# Fitting a minibinder to the edge of a cadherin domain-containing protein

A histidine sits in a loop of our target, a cadherin domain-containing protein from Bacteroidota, offering both a ring to pack against and polar atoms for hydrogen bonds. The starting design, a 73-residue minibinder, met it with a loop and its first helix, while its second strand paired with a neighboring target strand. All structures and binding effects described here, however plausible, were computed and not measured.

Target sequence: MSTIEDDLLPGIDIEPEIELLSVSASQVMAYEDPLVFKIKYLDGDGDLGTEDPDDYTIELVDQRDPGLLIFLYHLSPRAPLNASIAIQGELDIVLDHTILLNAANNAETTTFTLRIRDRAGHWSNTAESGVVTVVE

Starting binder: MRRFKIIIDIKDTELLKEFFKRIYLLSKARENGKLTASIRFKQRKGYYEIIVEDEDGTLTEEDFLGAEPIEYQ

Structure prediction before any mutation:
């Protein structure tokens, strides 16, 4: 295989892809109930996840304030580091608490977005949840 | 630019509530253009490592309980 042919193939520079399969609830009690986001991933060159636990490649954003409510998670390697193979799988992202952003409210609504990043720095598409209601 | 780190045990619900009351005030300030800051919650085993980045330097360590300043990485 030549580097020119690899550079011309769409799959050589493949961004990871994700699909949000489910969210554990559409209504949760603030500070009491977790939310679990189940994601299916596809990565054509198998470079998802890192050994360094300080390398956060999963991003979950609460859209009530996308600048202040950004949650980051580590993803351990999904395939051997020296392999270049297509992979797919599922993972659960757990938000242990959700909040009432304005504590005077009895209920608030939001959505969450998720994306993941491979070791080459490519971000996936952004998946968006349906509406989640957070209650007191 | 100032950067701070705050550590909060995920099971310390009262401290989390207090921290998120602060977030509401910051959110209002950001909406009014009075603050250019971002906050990232790094999920560790059993705790959040929260990184506050403040471009304009209007926030200080005293704005957050237990905040420690950090250098750029």
């Amino acid at each position: 295989m030549s580097t020119i042919e690899d550079d011309l193939l769409p799959g050589i520079d493949i961004e990871p892809e994700i699909e949000l399969l489910s969210v554990s609830a559409s209504q949760v009690m603030a500070y009491e109930d977790p939310l679990v986001f189940k994601i299916k991933y596809l990565d054509g060159d198998g470079d998802l996840g890192t050994e360094d636990p300080d390398d956060y490649t999963i991003e979950l954003v609460d859209q009530r304030d996308p600048g202040l409510l950004i949650f980051l998670y580590h993803l351990s390697p999904r395939a051997p580091l020296n392999a270049s193979i297509a992979i797919q799988g599922e993972l659960d992202i757990v938000l242990d608490h959700t909040i009432l952003l304005n504590a005077a409210n009895n209920a608030e609504t939001t959505t969450f977005t998720l994306r993941i990043r491979d070791r080459a720095g490519h971000w996936s598409n952004t998946a968006e949840s349906g509406v989640v209601t957070v209650v007191e | 630019m100032r950067r701070f780190k705050i550590i909060i045990d995920i099971k310390d619900t009262e401290l989390l509530k207090e921290f998120f009351k602060r977030i509401y005030l910051l959110s209002k300030a950001r909406e009014n253009g009075k603050l250019t800051a971002s906050i990232r919650f790094k999920q560790r085993k059993g705790y959040y490592e929260i990184i506050v980045e403040d471009e304009d330097g209007t926030l200080t360590e005293e704005d957050f309980l237990g905040a420690e300043p950090i250098e750029y990485q």

## The loop and the start of the helix

The first step was Ile10→Lys/Thr13→Ile, and here the mutations raised predicted binding. Binder residue 10 already rested against target Asp96 and made a backbone hydrogen bond to that histidine, His97. Lysine kept both, adding a salt bridge to Asp96 and packing against His97. On the helix, Ile13 touched target Tyr31 as threonine had.

Nearby, binder Tyr48 moved from target Phe71 to His97, and binder Gln43 lost its hydrogen bond to Asp96. The new charge pair is an appealing explanation, but neither mutation was tested alone. Both were carried forward.

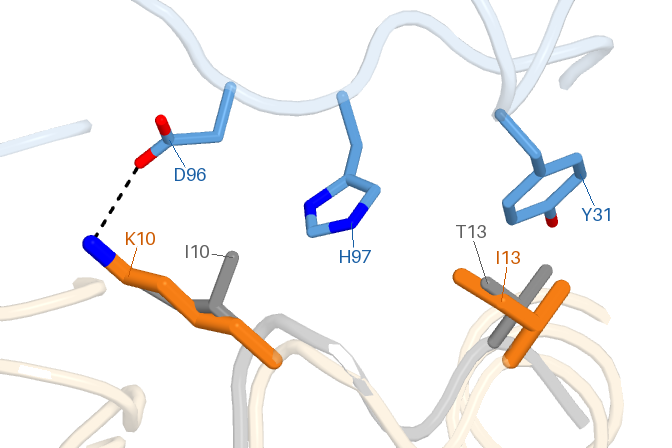
Ile10→Lys/Thr13→Ile, with old side chains in gray, new ones in orange, and target Tyr31, Asp96 and His97 in blue. In every panel, a dashed line is a polar contact in that particular model; a bond that most other predictions lack is treated as absent in the text.

## The paired strand and the helix beside it

In terms of predicted binding, Ser38→Tyr/Phe41→Leu left the binder on par with the best design so far. Tyr38 settled against target Gly67, which serine had only grazed. Leu41 gave up target Leu69 but kept its contact with Phe71 and its backbone hydrogen bonds to Ile70 and Leu72, and binder Lys42 picked up Leu72. These trades may have balanced out, and the pair was not kept.

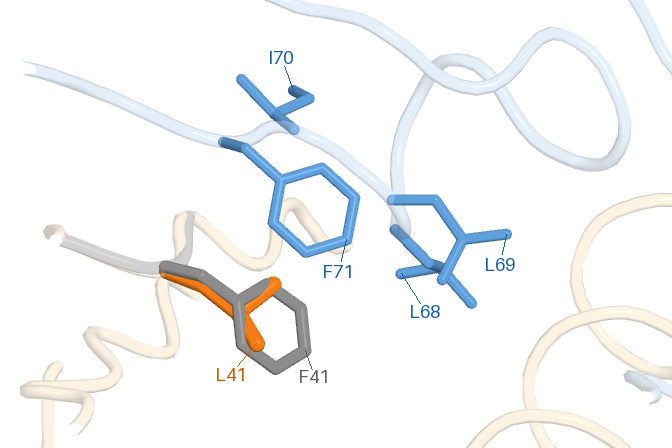
Phe41→Leu beside target Leu68, Leu69, Ile70 and Phe71.

Between the best design so far and the Tyr24→Met/Ile39→Tyr variant, the better predicted binder was the existing design, by a wide margin. On the helix, Met24 still lay against target Leu101 and Asn102 but lost the hydrogen bond to Asn102. On the strand, Tyr39 kept isoleucine's contacts with target Gly67 and Leu68. The lost ring at 24 or the added bulk at 39 could have been responsible.

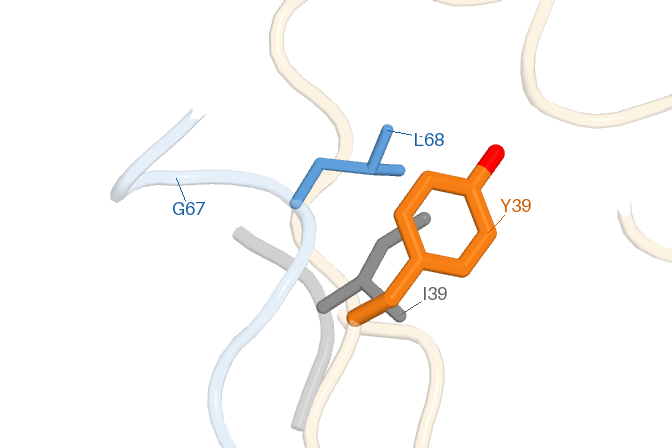
Ile39→Tyr beside target Gly67 and Leu68.

Let's talk about Gln43→Arg. It didn't change predicted binding. Arginine preserved the strand's backbone bond to target Leu72 and its contact with Tyr73, and swapped packing against Leu72 for a salt bridge to Asp96. Binder Lys10 already paired with that aspartate, so a second positive charge perhaps had little to add.

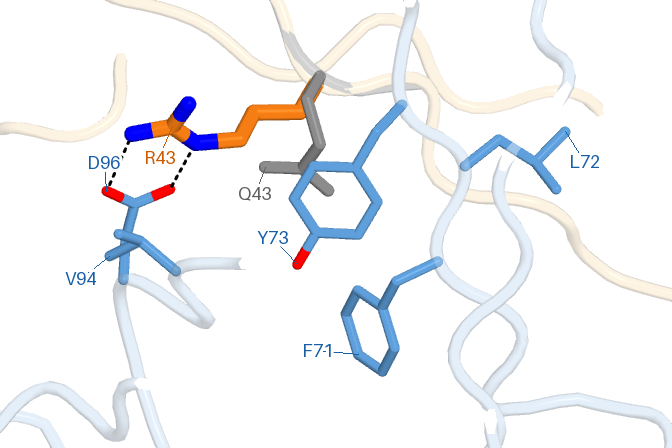
Gln43→Arg with target Leu72, Tyr73 and Asp96.

For the modelled complex, Ile13→Leu was an affinity-neutral change. Isoleucine had leaned on target Tyr31, whereas leucine only brushed Tyr31, Glu32 and His97. Close packing at this helix position therefore seemed to matter little. Isoleucine stayed.

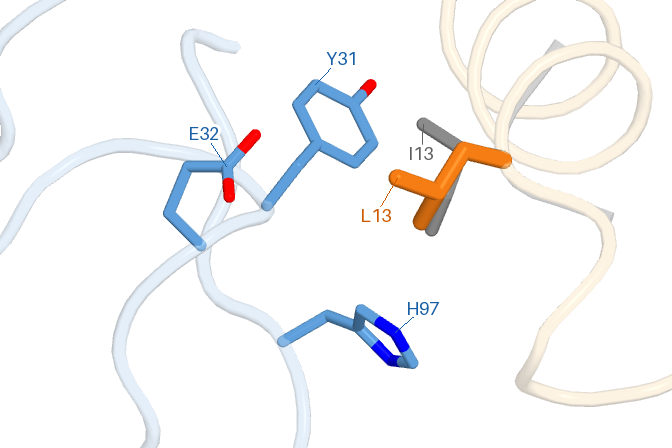
Ile13→Leu near target Tyr31, Glu32 and His97.

The next step, Leu16→Asn/Phe41→Ile, lowered predicted binding sharply. Binder Leu16 had packed against target His97, which the polar asparagine hardly reached. Binder Lys10 also lost its backbone bond to His97, and binder Phe20 left target Tyr31. Ile41 kept the strand pairing but lost target Leu69, much as the tolerated Leu41 had. That casts suspicion on position 16, though isoleucine's different branching may have contributed.

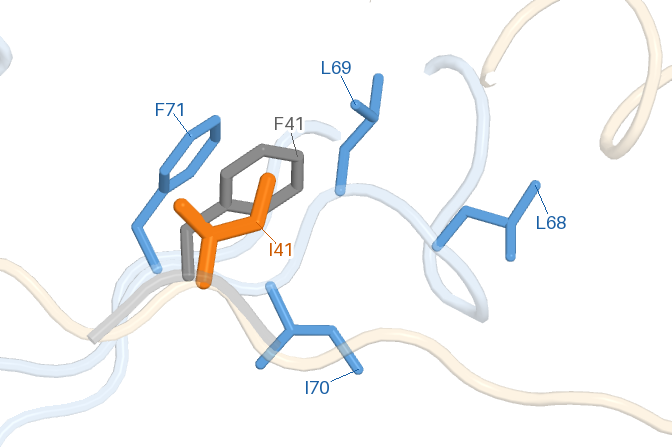
Phe41→Ile with target Leu68, Leu69, Ile70 and Phe71.

## Around the target's glycine-leucine loop

As a partner for the target, the Ile39→Lys binder was predicted to be far inferior to the best design so far. Isoleucine had made a backbone hydrogen bond to target Gly67 and rested on Leu68. Lysine did neither, merely skimming Ile70. The salt bridge from binder Arg30 to target Asp65 also vanished, as did the contact between binder Phe20 and target Tyr31. A long, charged side chain probably suited this nonpolar spot so poorly that the binder shifted.

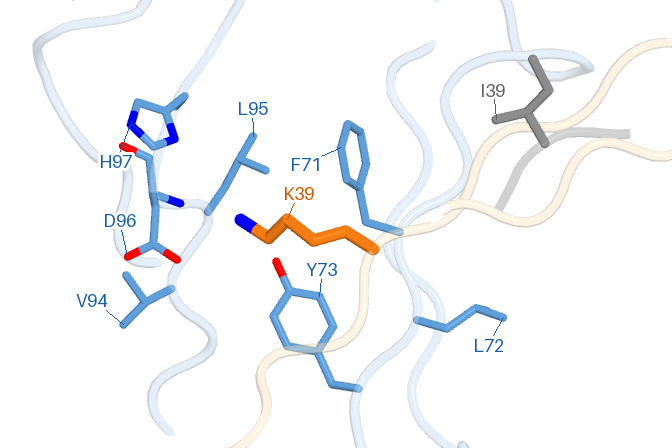
Ile39→Lys, with the old binder laid onto the new pose, near target Phe71, Leu72, Tyr73, Asp96 and His97.

Given the best design so far and the Ser27→Phe/Arg30→Tyr variant, the prediction favored the former. Both original helix residues had engaged target Asp65, serine through a hydrogen bond and arginine through a salt bridge. Phe27 found target Leu68 instead, while Tyr30 made no lasting contact. Binder Tyr24 lost its bond to target Asn102, and binder Leu16 replaced Phe20 against target Tyr31. Two aromatic rings were apparently poor substitutes for a carboxylate's polar partners.

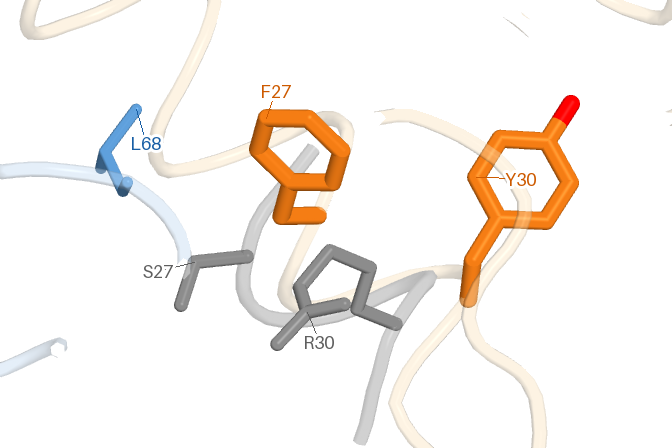
Ser27→Phe/Arg30→Tyr near target Leu68, with the old binder laid onto the new pose.

Now consider Ile39→Val. It made no real difference to computed binding. Valine, one carbon smaller and still nonpolar, held the backbone bond to target Gly67 and the packing against Leu68. The extra carbon looked dispensable, but the mutation was not adopted.

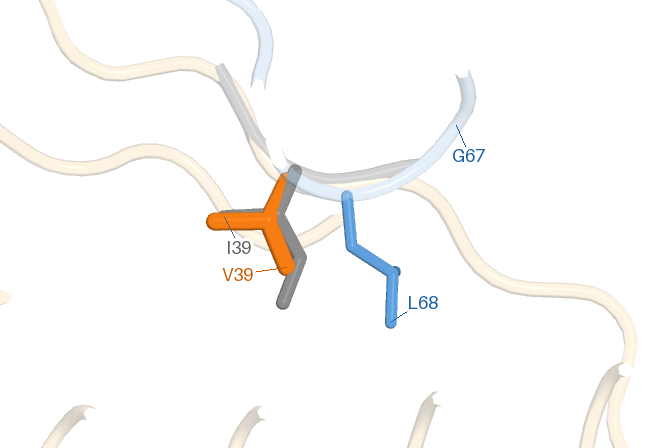
Ile39→Val beside target Gly67 and Leu68.

## The aromatic contacts

In the complex, Tyr48→Trp was predicted to be affinity-neutral. Tyrosine, on the binder's third strand, had both touched and hydrogen-bonded to target His97. The larger tryptophan spanned target Phe71 and His97 but lost the hydrogen bond, and binder Lys10 stopped packing against His97. This looked like an even exchange, and tyrosine remained.

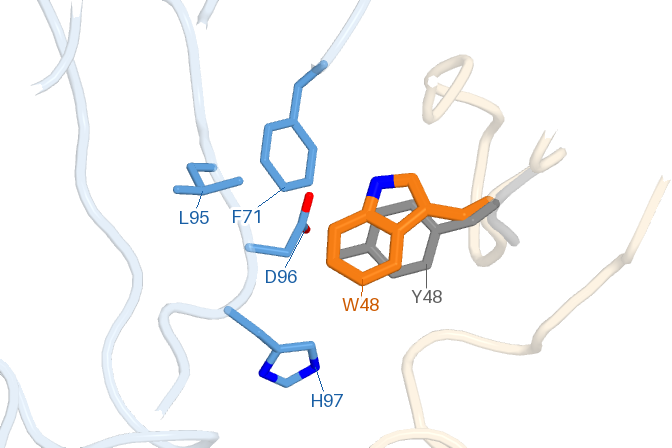
Tyr48→Trp with target Phe71, Leu95, Asp96 and His97.

Here Lys17→Tyr/Gln43→Phe lowered predicted binding a great deal. Tyr17 still met target Tyr31 from the helix, and Phe43 retained the backbone bond to target Leu72 and the contact with Tyr73, though it no longer packed against Leu72. Elsewhere, binder Ile13 lost target Tyr31 and binder Phe20 lost target Leu69. The added rings may have unsettled the helix, but these modest losses don't fully explain so large a drop.

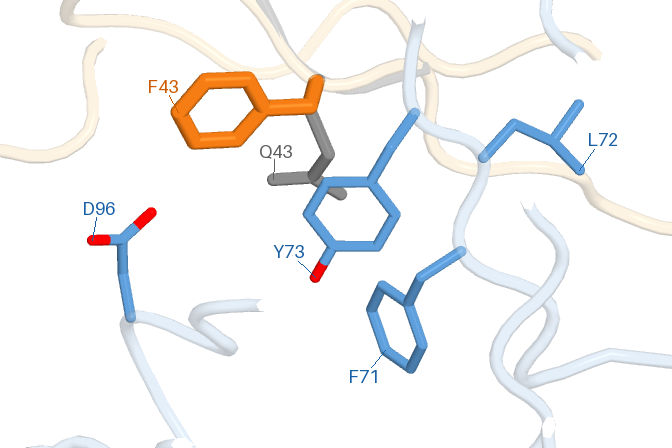
Gln43→Phe with target Phe71, Leu72, Tyr73 and Asp96.

For expected binding, Lys10→Glu/Phe20→Leu made the binder far inferior to the best design so far. No reliable bound arrangement emerged, so only the old contacts offer clues. Glutamate put a negative charge where lysine had paired with target Asp96, and leucine removed a ring that had bridged target Tyr31, Leu69 and Ile99. Either could have been costly.

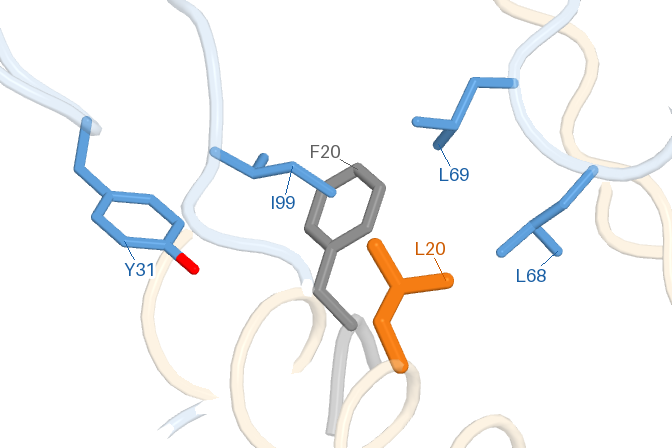
Phe20→Leu with target Tyr31, Leu68, Leu69 and Ile99.

Of the best design so far and the Tyr24→Phe variant, neither was the better predicted binder. Phenylalanine stayed against target Leu101 and Asn102 but had no hydroxyl to bond with Asn102. That bond thus seemed optional, and its loss alone was unlikely to explain the earlier Tyr24→Met/Ile39→Tyr result. Tyrosine was retained.

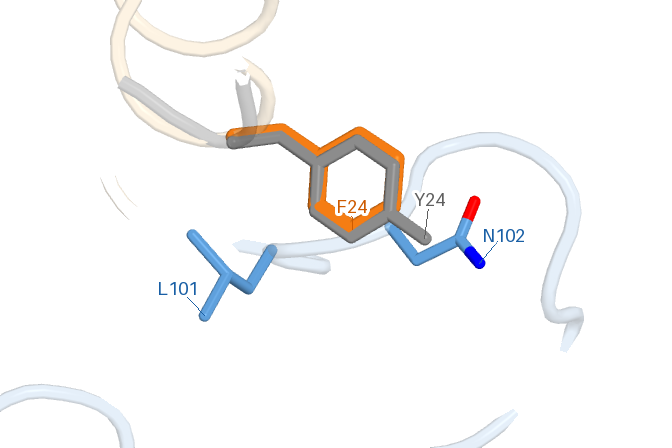
Tyr24→Phe beside target Leu101 and Asn102.

## Where the strand pairing begins

Let's turn to Ile39→Ala. It helped predicted binding and was carried forward. Alanine made the same backbone bond to target Gly67 and still touched Leu68, so the contacts don't explain the gain. Perhaps a methyl group let the strand settle more comfortably, a benefit that the smaller trim to valine had not delivered.

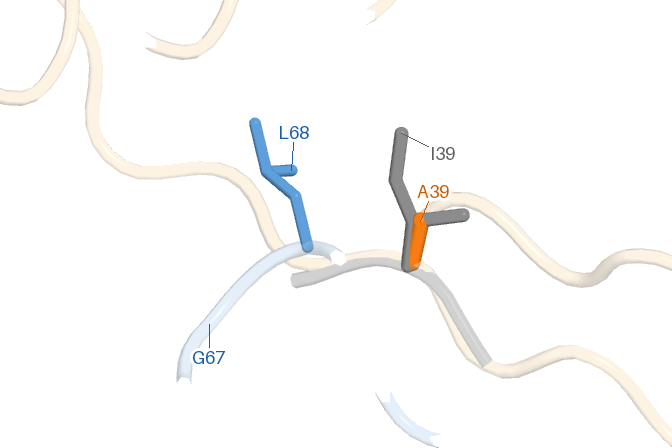
Ile39→Ala beside target Gly67 and Leu68.

For the binder now carrying Ala39, Ser38→Gln was an affinity-neutral change in the model. Glutamine rested on target Gly67, where serine had only skimmed Gly67 and Leu68. As with tyrosine earlier, the added contact brought no evident benefit, and serine stayed.

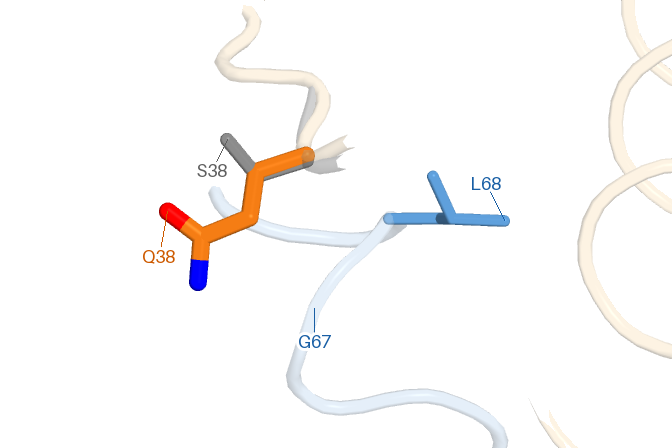
Ser38→Gln beside target Gly67 and Leu68.

At the same position, Ser38→Arg lowered predicted binding. Arginine made only glancing contact with target Gly67, Leu68 and Ile70 and formed no salt bridge. An unpaired positive charge near binder Arg40 may have been the problem, since the uncharged replacements were tolerated.

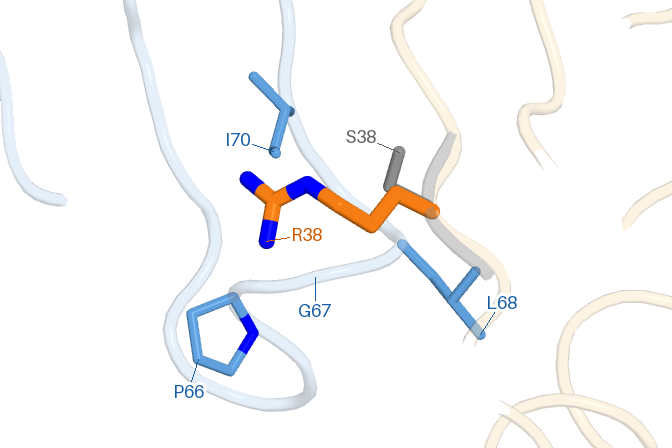
Ser38→Arg with target Pro66, Gly67, Leu68 and Ile70.

## Where the helix meets the histidine

In terms of computed binding, Leu16→Gln made the binder inferior to the best design so far. Glutamine replaced leucine's packing against target His97 with a hydrogen bond. Meanwhile, binder Lys10 lost its backbone bond to His97 and its packing against both Asp96 and His97. That backbone bond had also disappeared in the Asn16 variant, suggesting that a nonpolar residue here helped seat the neighboring loop.

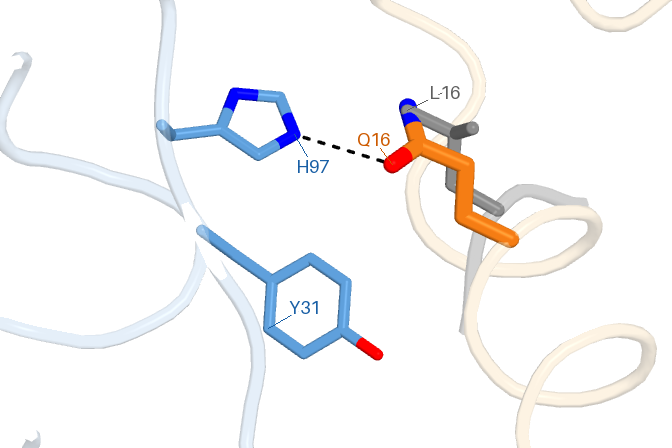
Leu16→Gln with target Tyr31 and His97.

## The interface as a whole

The best design overall carried Ile10→Lys/Thr13→Ile/Ile39→Ala. It was predicted to bind far better than the starting design, with a confidently modelled interface.

Final binder: MRRFKIIIDKKDIELLKEFFKRIYLLSKARENGKLTASARFKQRKGYYEIIVEDEDGTLTEEDFLGAEPIEYQ

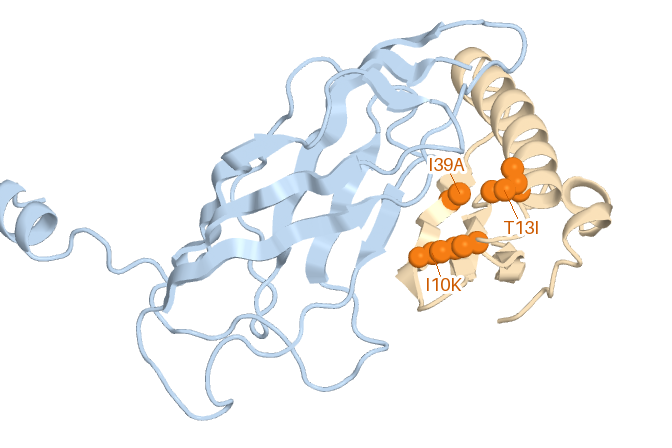
The whole final complex, with the target in pale blue, the binder in pale orange, and side chains that differ from the start as orange spheres.

The predictions favor a binder whose strand pairs its backbone at positions 39, 41 and 43 with target Gly67, Ile70 and Leu72. They prefer a small, nonpolar side chain at 39, with alanine the best tried. Around target Asp96 and His97, they favor leucine at binder position 16 and probably a positive charge at 10, although lysine arrived together with Ile13. Paired mutations also argue for keeping binder Phe20 against target Tyr31, Leu69 and Ile99, and the polar binder residues Ser27 and Arg30 beside target Asp65.

Conservative swaps at binder positions 13, 24 and 48 are expected to change little. The predictions discourage lysine at 39, arginine at 38 and polar amides at 16. Less certainly, because each came with another mutation, they also discourage glutamate at 10 and new aromatic rings at 17, 27, 30, 39 and 43.